A phenylalanine in a loop is the landmark of this binding site, which also takes in the face of several strands and the hydrophobic tail of the chain. The target is a secreted protein from the fungal family Hypoxylaceae, and the binder is a nanobody. Every structure and binding effect described here comes from computation, and none has been measured.

The target: MLRLSNLKISLLGLSVSLPLAVNAADCFSTEWKFYGNVYDDAWSTRSSLCTNGANGVNCNSDNTFCAVSAGNVVATWEGSNKNDMFAQCWGALNNAINQCVYSNKPGGDYKYNGNTWTITVLAV

The starting nanobody, which is the first lead: EVQLVESGGGQVETGGSLRLSCQASGSTSSVRNYAWFRQRPGKEREFVATILVKYGWTTYGSSVKGRFTISRDNAKSTVYLQMNSLKPEDTAVYYCYALQKNSDSWGQGTQVTVSS

A model of the two together, with the target as the first chain:
Amino acid sequence: MLRLSNLKISLLGLSVSLPLAVNAADCFSTEWKFYGNVYDDAWSTRSSLCTNGANGVNCNSDNTFCAVSAGNVVATWEGSNKNDMFAQCWGALNNAINQCVYSNKPGGDYKYNGNTWTITVLAV
Amino acid sequence: EVQLVESGGGQVETGGSLRLSCQASGSTSSVRNYAWFRQRPGKEREFVATILVKYGWTTYGSSVKGRFTISRDNAKSTVYLQMNSLKPEDTAVYYCYALQKNSDSWGQGTQVTVSS
């Protein structure tokens, strides 16, 4: 699982290897006990948000914010242009999910180049 | 730190309605989402509804979708849960919840009792 996401990061073109920036999700500090399919739901939100035109993704009219949910997990993106989201989306949410959700945090965000991706676990 | 105080609980007949309120105070500008949870007798606390402060996006637990509505009044720092078509299985203590980056906060709870 984790290794496949690292290959996507290396394919981002001229990106200087930024292990601190790429690997540095900013997690909520509260620990949380998860029930149900939180891990599967988190990965489902990544797949939906990071796929252009996916069902269930709701964006504002300015295309500066998008959100999608699966179960009790919500993934969001915020930035200046939705089309800029897709290049880093898979890697950004991979970082947030692996670093925050798998550490039993109720979420976290990952910031890159004026974009913010956030994963939030709402409840059990 | 955010403090949450719930109100509006009480007893109501099946098919009735109640509106719960949650007054938030303190460092509310950093709250990312507010939520309602409930604890039914003999059950673990369960998710009811949430509202993301950014853009007002909402979602609901499957057992209440279509019957309950979460909303927020930014000017009053108040979160609401409108509960319609109430059933005896909605009897529970209802808790308001606020999530911030480095902390979360729970209200003390308000009892809702739905009689047959």

Numbering runs sequentially along each chain, without an antibody scheme. Every substitution is made in the binder.

Is Asn33Tyr harmful or helpful to the complex? This CDR1 asparagine only grazes the target's Thr120 and Leu122.

Prediction: neither, and the lead stays. The tyrosine packs against both and hydrogen bonds to the target's Val121 backbone. However, the binder's Lys101 loses contacts with the target's Asp26 and Asp109, which may cancel the gain.

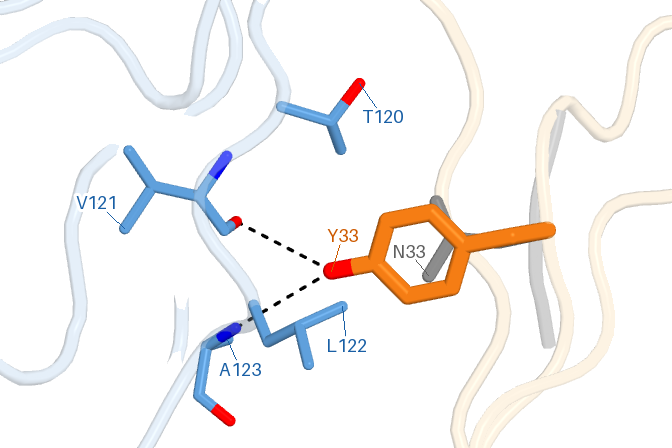
Asn33Tyr beside the target's Thr120 to Ala123, with the old side chain gray, the new one orange and the target blue. Each close-up shows one of several predicted models, with close polar atoms joined by dashes; the text follows the consensus of the predictions, so the two can differ.

Would you expect Leu99Met to loosen the binder's hold? This CDR3 leucine rests on the target's Phe28 and Pro106.

Prediction: no, the hold is about the same, and the lead stays. Methionine keeps both partners and reaches the target's Trp32, while the binder's Lys101 sheds some contacts. One flexible hydrophobic side chain seems to serve as well as another.

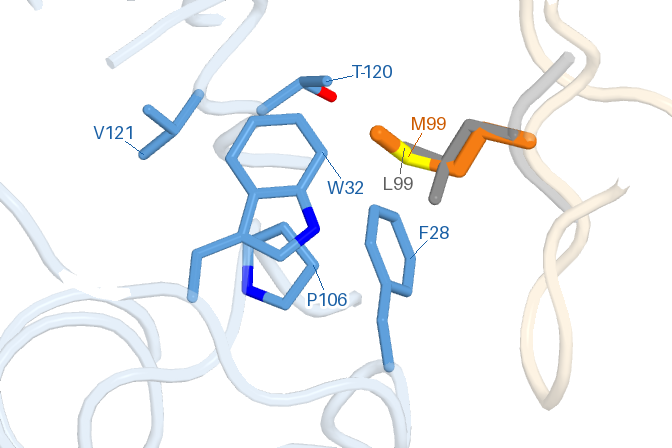
Leu99Met with the target's Phe28, Trp32 and Pro106.

Does Tyr55Phe + Lys101Leu make a better, worse or equivalent binder? Tyr55, in CDR2, lies against the target's Phe65. Lys101, in CDR3, forms salt bridges to the target's Asp26 and Asp109, packs on Phe28 and makes backbone hydrogen bonds.

Prediction: a worse binder, with no reliable pose. Leucine cannot pair with the aspartates, a plausible cost, though the substitutions are not tested separately.

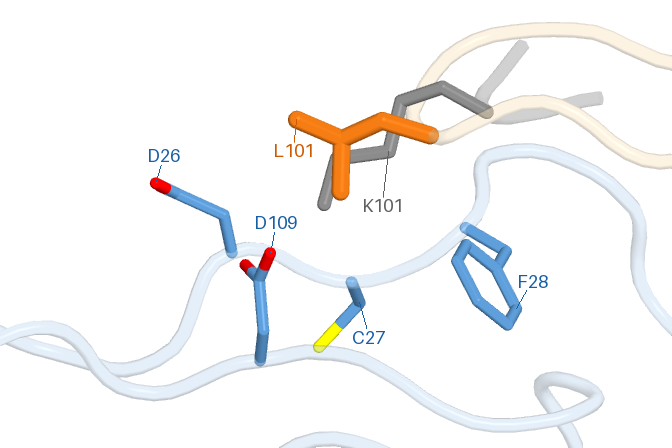
Lys101Leu with the target's Asp26, Phe28 and Asp109.

Should we expect Arg32Gln + Thr50Leu to boost binding? Arg32, in CDR1, leans on the target's Phe28, and Thr50, in CDR2, on its Leu122.

Prediction: no, expect a decline. The variant has no dependable placement. Losing arginine's charge beside an aromatic ring could matter, as could crowding by leucine.

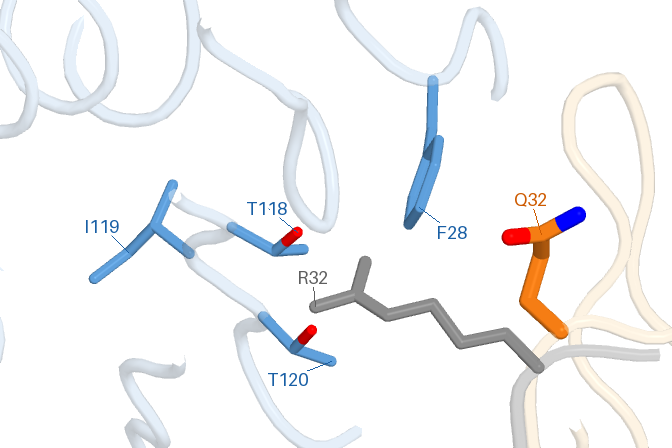
Arg32Gln near the target's Phe28 and Thr118 to Thr120.

How would you describe the impact of Leu52Asp + Tyr97Gly? Leu52, in CDR2, brushes the target's Val74 and Thr76, while Tyr97, in CDR3, packs against its Trp32.

Prediction: strongly negative, and no convincing pose emerges. The pair puts a charge beside a largely nonpolar surface and removes an aromatic contact. Either could be responsible.

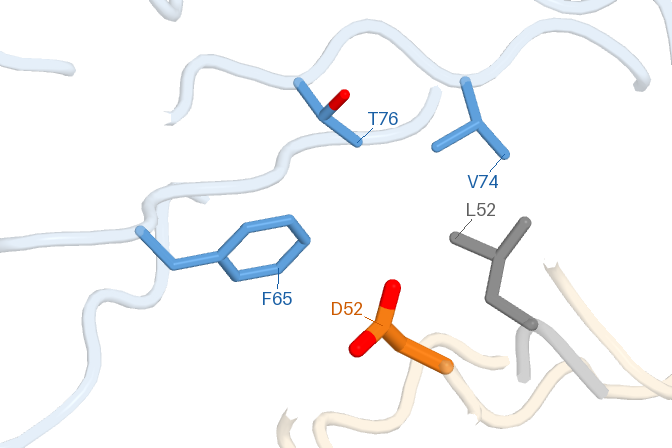
Leu52Asp facing the target's Phe65, Val74 and Thr76.

Is the Tyr55Asp variant expected to keep, gain or lose binding? The tyrosine's partner is the target's Phe65.

Prediction: likely to lose binding, with the pose left uncertain. A carboxylate probably sits poorly beside that ring and the target's nearby acidic Glu78.

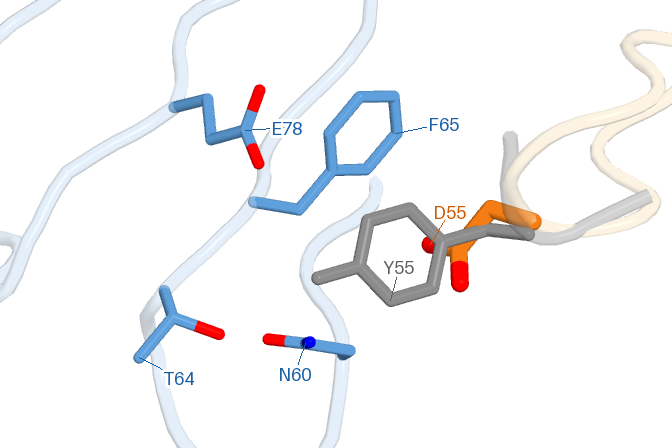
Tyr55Asp with the target's Asn60, Thr64, Phe65 and Glu78.

Does Lys54Asn harm or help the complex? This CDR2 lysine packs against the target's Glu78 and forms a salt bridge with it.

Prediction: roughly neutral, so the lead is unchanged. Asparagine hardly reaches Glu78, which suggests the bridge contributes little, as is common when water competes for both charges.

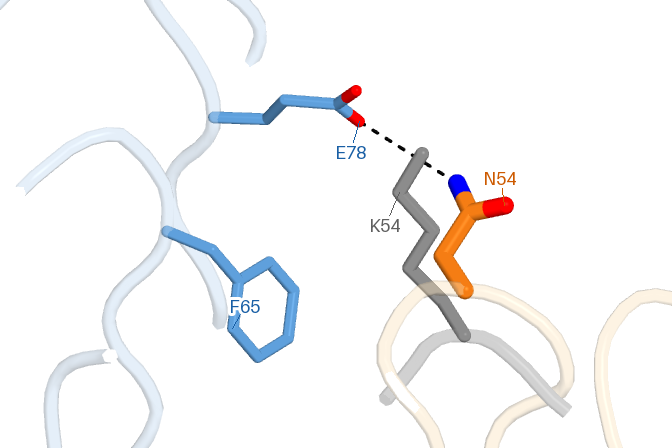
Lys54Asn with the target's Phe65 and Glu78.

Would Tyr55Leu loosen the hold? It replaces the ring that rests on the target's Phe65.

Prediction: no, the hold is essentially unchanged, and the lead stays. Leucine touches the target's Phe65 and Ala67. Elsewhere, the binder's Thr59 and Tyr97 gain contacts while its Phe37, Phe47 and Lys101 lose some. An aromatic ring appears unnecessary at 55.

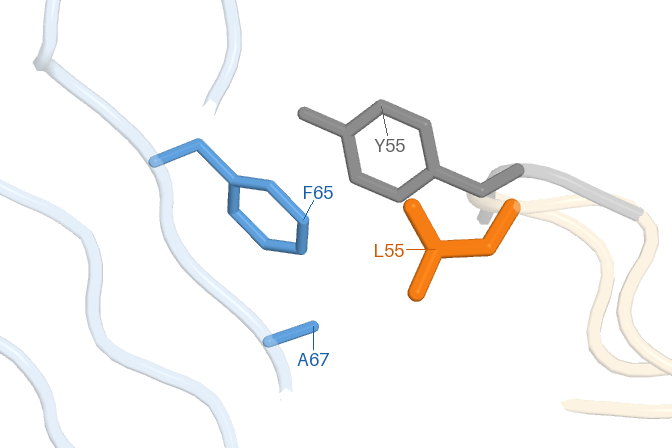
Tyr55Leu with the target's Phe65 and Ala67, the old binder overlaid on the new pose.

Is Asn33Tyr + Leu99Phe better, worse or equivalent? In the current lead, Asn33 skims the target's Thr120 and Leu122, and Leu99 sits on its Phe28 and Pro106.

Prediction: a far better binder, and both substitutions are carried forward. Tyr33 packs on the target's Thr120 and Leu122 and hydrogen bonds to the Ala123 backbone. Phe99 keeps leucine's partners and adds the target's Thr30. The binder's Phe47 moves from Leu122 to Val124 on the target's tail, Tyr97 meets that tail at Ala123, and Gln100 makes a backbone hydrogen bond to the target's Thr30.

Two rings may seat the binder more snugly across loop and tail. Asn33Tyr alone was neutral, so the gain reflects either Phe99 or the combination.

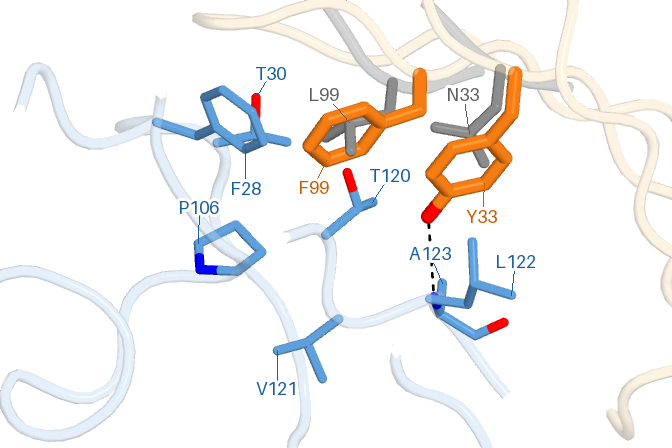
Asn33Tyr + Leu99Phe with the target's Phe28, Thr30, Pro106 and Thr120 to Ala123.

Should Asp104Glu boost binding? This CDR3 aspartate touches the target's Thr30.

Prediction: no, expect little change, and the lead stands. The longer glutamate meets the target's Trp32 instead, as does the binder's Phe99, while some CDR3 backbone hydrogen bonds to Thr30 disappear. It looks like an even trade.

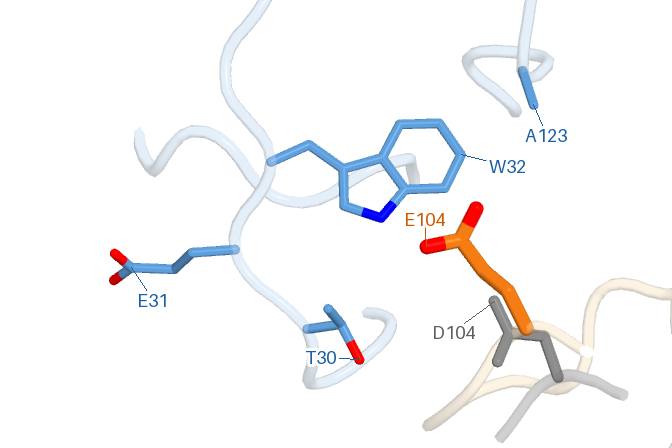
Asp104Glu with the target's Thr30, Glu31, Trp32 and Ala123.

What is the impact of Val53Thr? This CDR2 valine has no lasting contact with the target.

Prediction: negligible, most likely, and it is not kept. Threonine is similar in shape and also stays clear of the target.

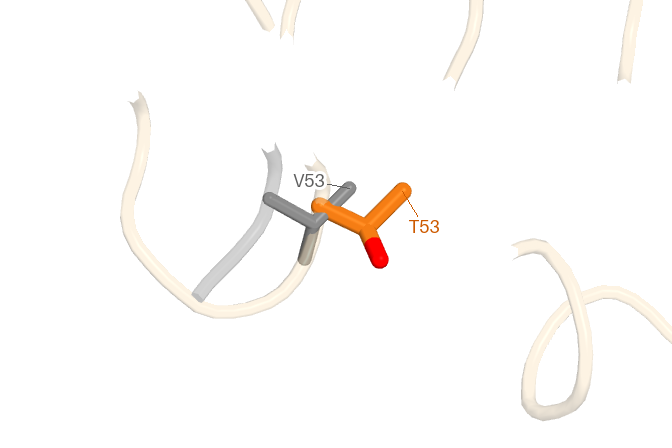
Val53Thr, with no target residue close enough to draw.

Will the Tyr55Gly variant keep, gain or lose binding? Tyr55 still lies against the target's Phe65.

Prediction: likely to gain binding, and it becomes the current lead. Glycine makes only glancing contact with Phe65, so the contacts do not explain the gain. Its backbone freedom may let CDR2 settle more comfortably, something neither leucine nor aspartate offers.

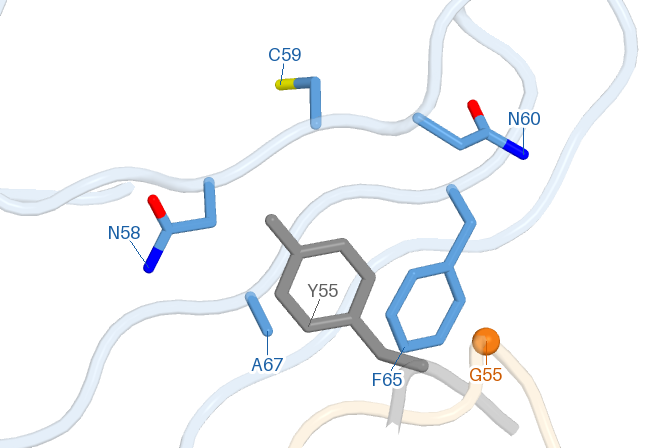
Tyr55Gly near the target's Asn58 to Asn60, Phe65 and Ala67.

Is Tyr33Phe + Asn102Ile helpful or harmful? Tyr33 packs on the target's Thr120 and Leu122 and bonds to the Ala123 backbone. Asn102, in CDR3, hydrogen bonds to the target's Ser29 and, through its backbone, to Thr30.

Prediction: very harmful, with no trustworthy pose. Both substitutions remove a side chain's ability to hydrogen bond, and their effects cannot be separated.

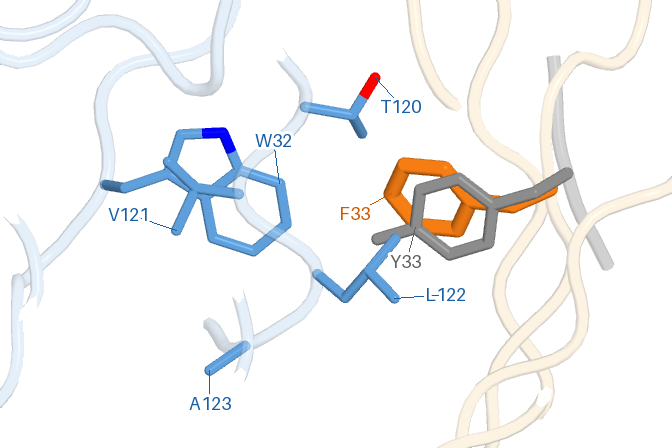
Tyr33Phe with the target's Trp32 and Thr120 to Ala123.

Would you expect Tyr33Ala + Leu52Tyr to loosen the hold? Tyr33 lies along the target's Thr120, Leu122 and Ala123, while Leu52 lightly touches its Phe65, Val74 and Thr76.

Prediction: yes, it loosens. Ala33 loses touch with the target and the pose shifts. Tyr52 packs on the target's Phe65, Val74 and Thr76 and hydrogen bonds to Thr120, but the binder's Phe47 leaves the target's Val124 and the Lys54 salt bridge breaks. The new ring apparently does not make up for these losses.

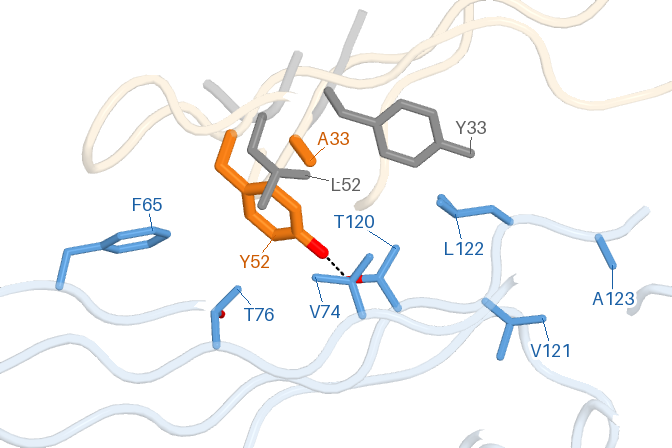
Tyr33Ala + Leu52Tyr with the target's Phe65, Val74, Thr76 and Thr120 to Ala123.

Does Phe99Asp give a better, worse or equivalent binder? The phenylalanine nestles against the target's Phe28, Thr30 and Pro106.

Prediction: a far worse binder. Aspartate makes no stable contact, and the binder's Arg32 loses its salt bridge to the target's Asp109. A short, charged group is probably a poor match for this hydrophobic patch.

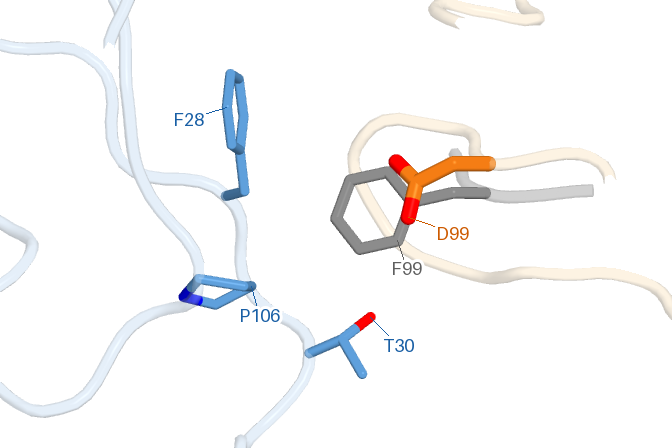
Phe99Asp with the target's Phe28, Thr30 and Pro106.

Should we expect a boost from Tyr33Met? The tyrosine covers the target's Thr120 and Leu122 and bonds to the Ala123 backbone.

Prediction: no, expect a steep decline, with no well-defined pose. Methionine offers neither a flat ring nor a hydroxyl, so hydrophobic bulk alone seems insufficient.

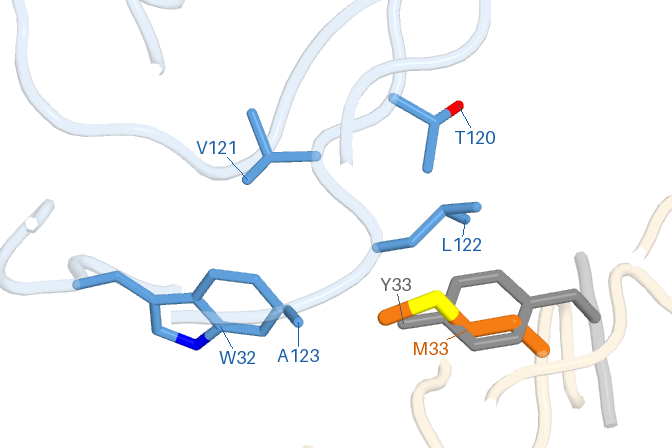
Tyr33Met with the target's Trp32 and Thr120 to Ala123.

How does Gly55Asp + Phe99Tyr affect binding? Gly55 just skirts the target's Phe65, and Phe99 packs on its Phe28, Thr30 and Pro106.

Prediction: very negatively, and the binder cannot be placed with confidence. Aspartate at 55 was already unfavorable in an earlier lead. The added hydroxyl at 99 may also fit badly, but this round cannot establish that.

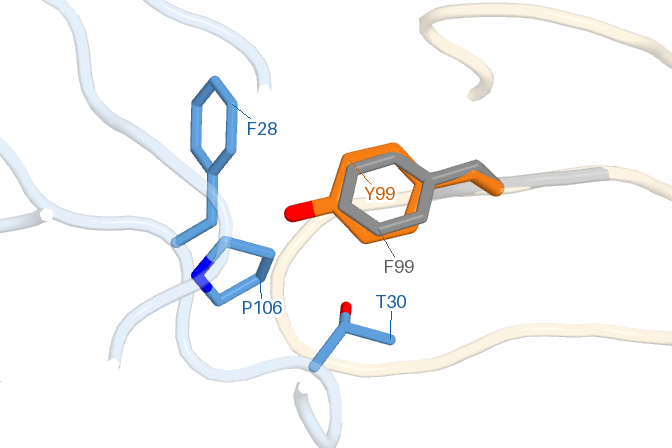
Phe99Tyr with the target's Phe28, Thr30 and Pro106, the variant overlaid on the earlier design's pose.

Is Tyr33Gly expected to keep, gain or lose binding? It removes the side chain that meets the target's Thr120, Leu122 and Ala123.

Prediction: likely to lose a great deal. Glycine makes no lasting contact and the pose moves. The binder's Phe37 and Tyr97 leave the target's Ala123, and its Phe99 leaves Thr30, despite new contacts elsewhere. Tyr33 was neutral when first introduced, but in this lead it appears to hold the arrangement in place.

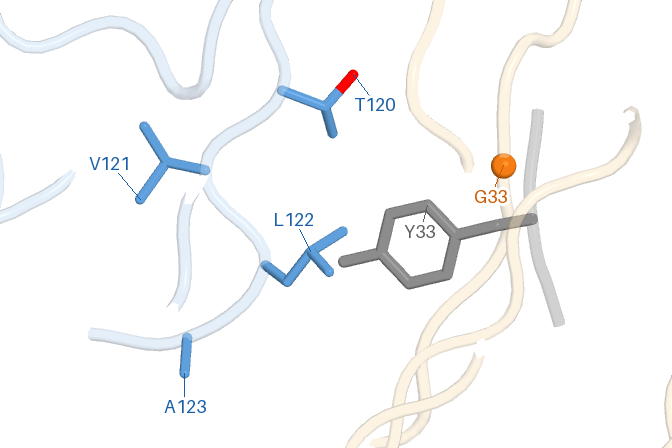
Tyr33Gly with the target's Thr120 to Ala123.

The best design overall carries Asn33Tyr + Tyr55Gly + Leu99Phe. It is predicted to bind far better than the starting nanobody, with a confidently modelled interface.

Its sequence: EVQLVESGGGQVETGGSLRLSCQASGSTSSVRYYAWFRQRPGKEREFVATILVKGGWTTYGSSVKGRFTISRDNAKSTVYLQMNSLKPEDTAVYYCYAFQKNSDSWGQGTQVTVSS

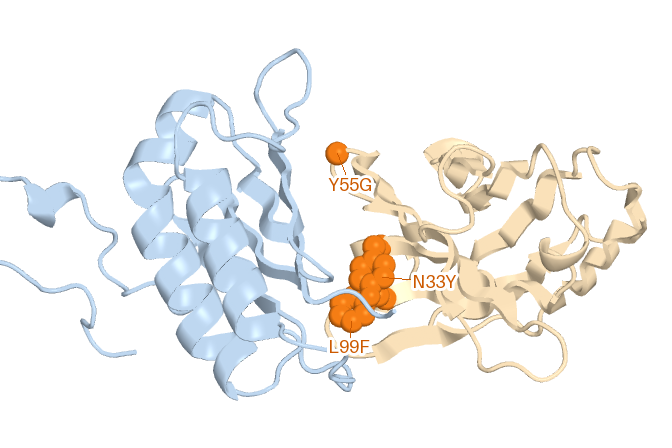
The whole complex, with the target pale blue, the binder pale orange and the side chains that differ from the start as orange spheres.

So what does this target want? The predictions favor a pair of aromatic anchors on the binder. Tyrosine at 33 covers the target's Thr120 and Leu122 and hydrogen bonds to the tail's backbone, while phenylalanine at 99 fills the patch formed by the target's Phe28, Thr30 and Pro106. With that pair in place, they favor glycine at 55.

Around these, the modelled binder uses Phe37, Phe47 and Tyr97 to cradle the target's tail, and Trp57 to cover its strands. The CDR3 backbone hydrogen bonds along the target's Ser29 and Thr30, while the binder's Arg32 and Lys101 pair with the target's Asp109 and Asp26. These are sensible to keep, although none was tested alone. Conservative changes at binder positions 53 and 104, and the loss of the charge at 54, look tolerable.

The predictions argue against aspartate at 55 or 99, and against trading Tyr33 for a small or flexible side chain once Phe99 is present.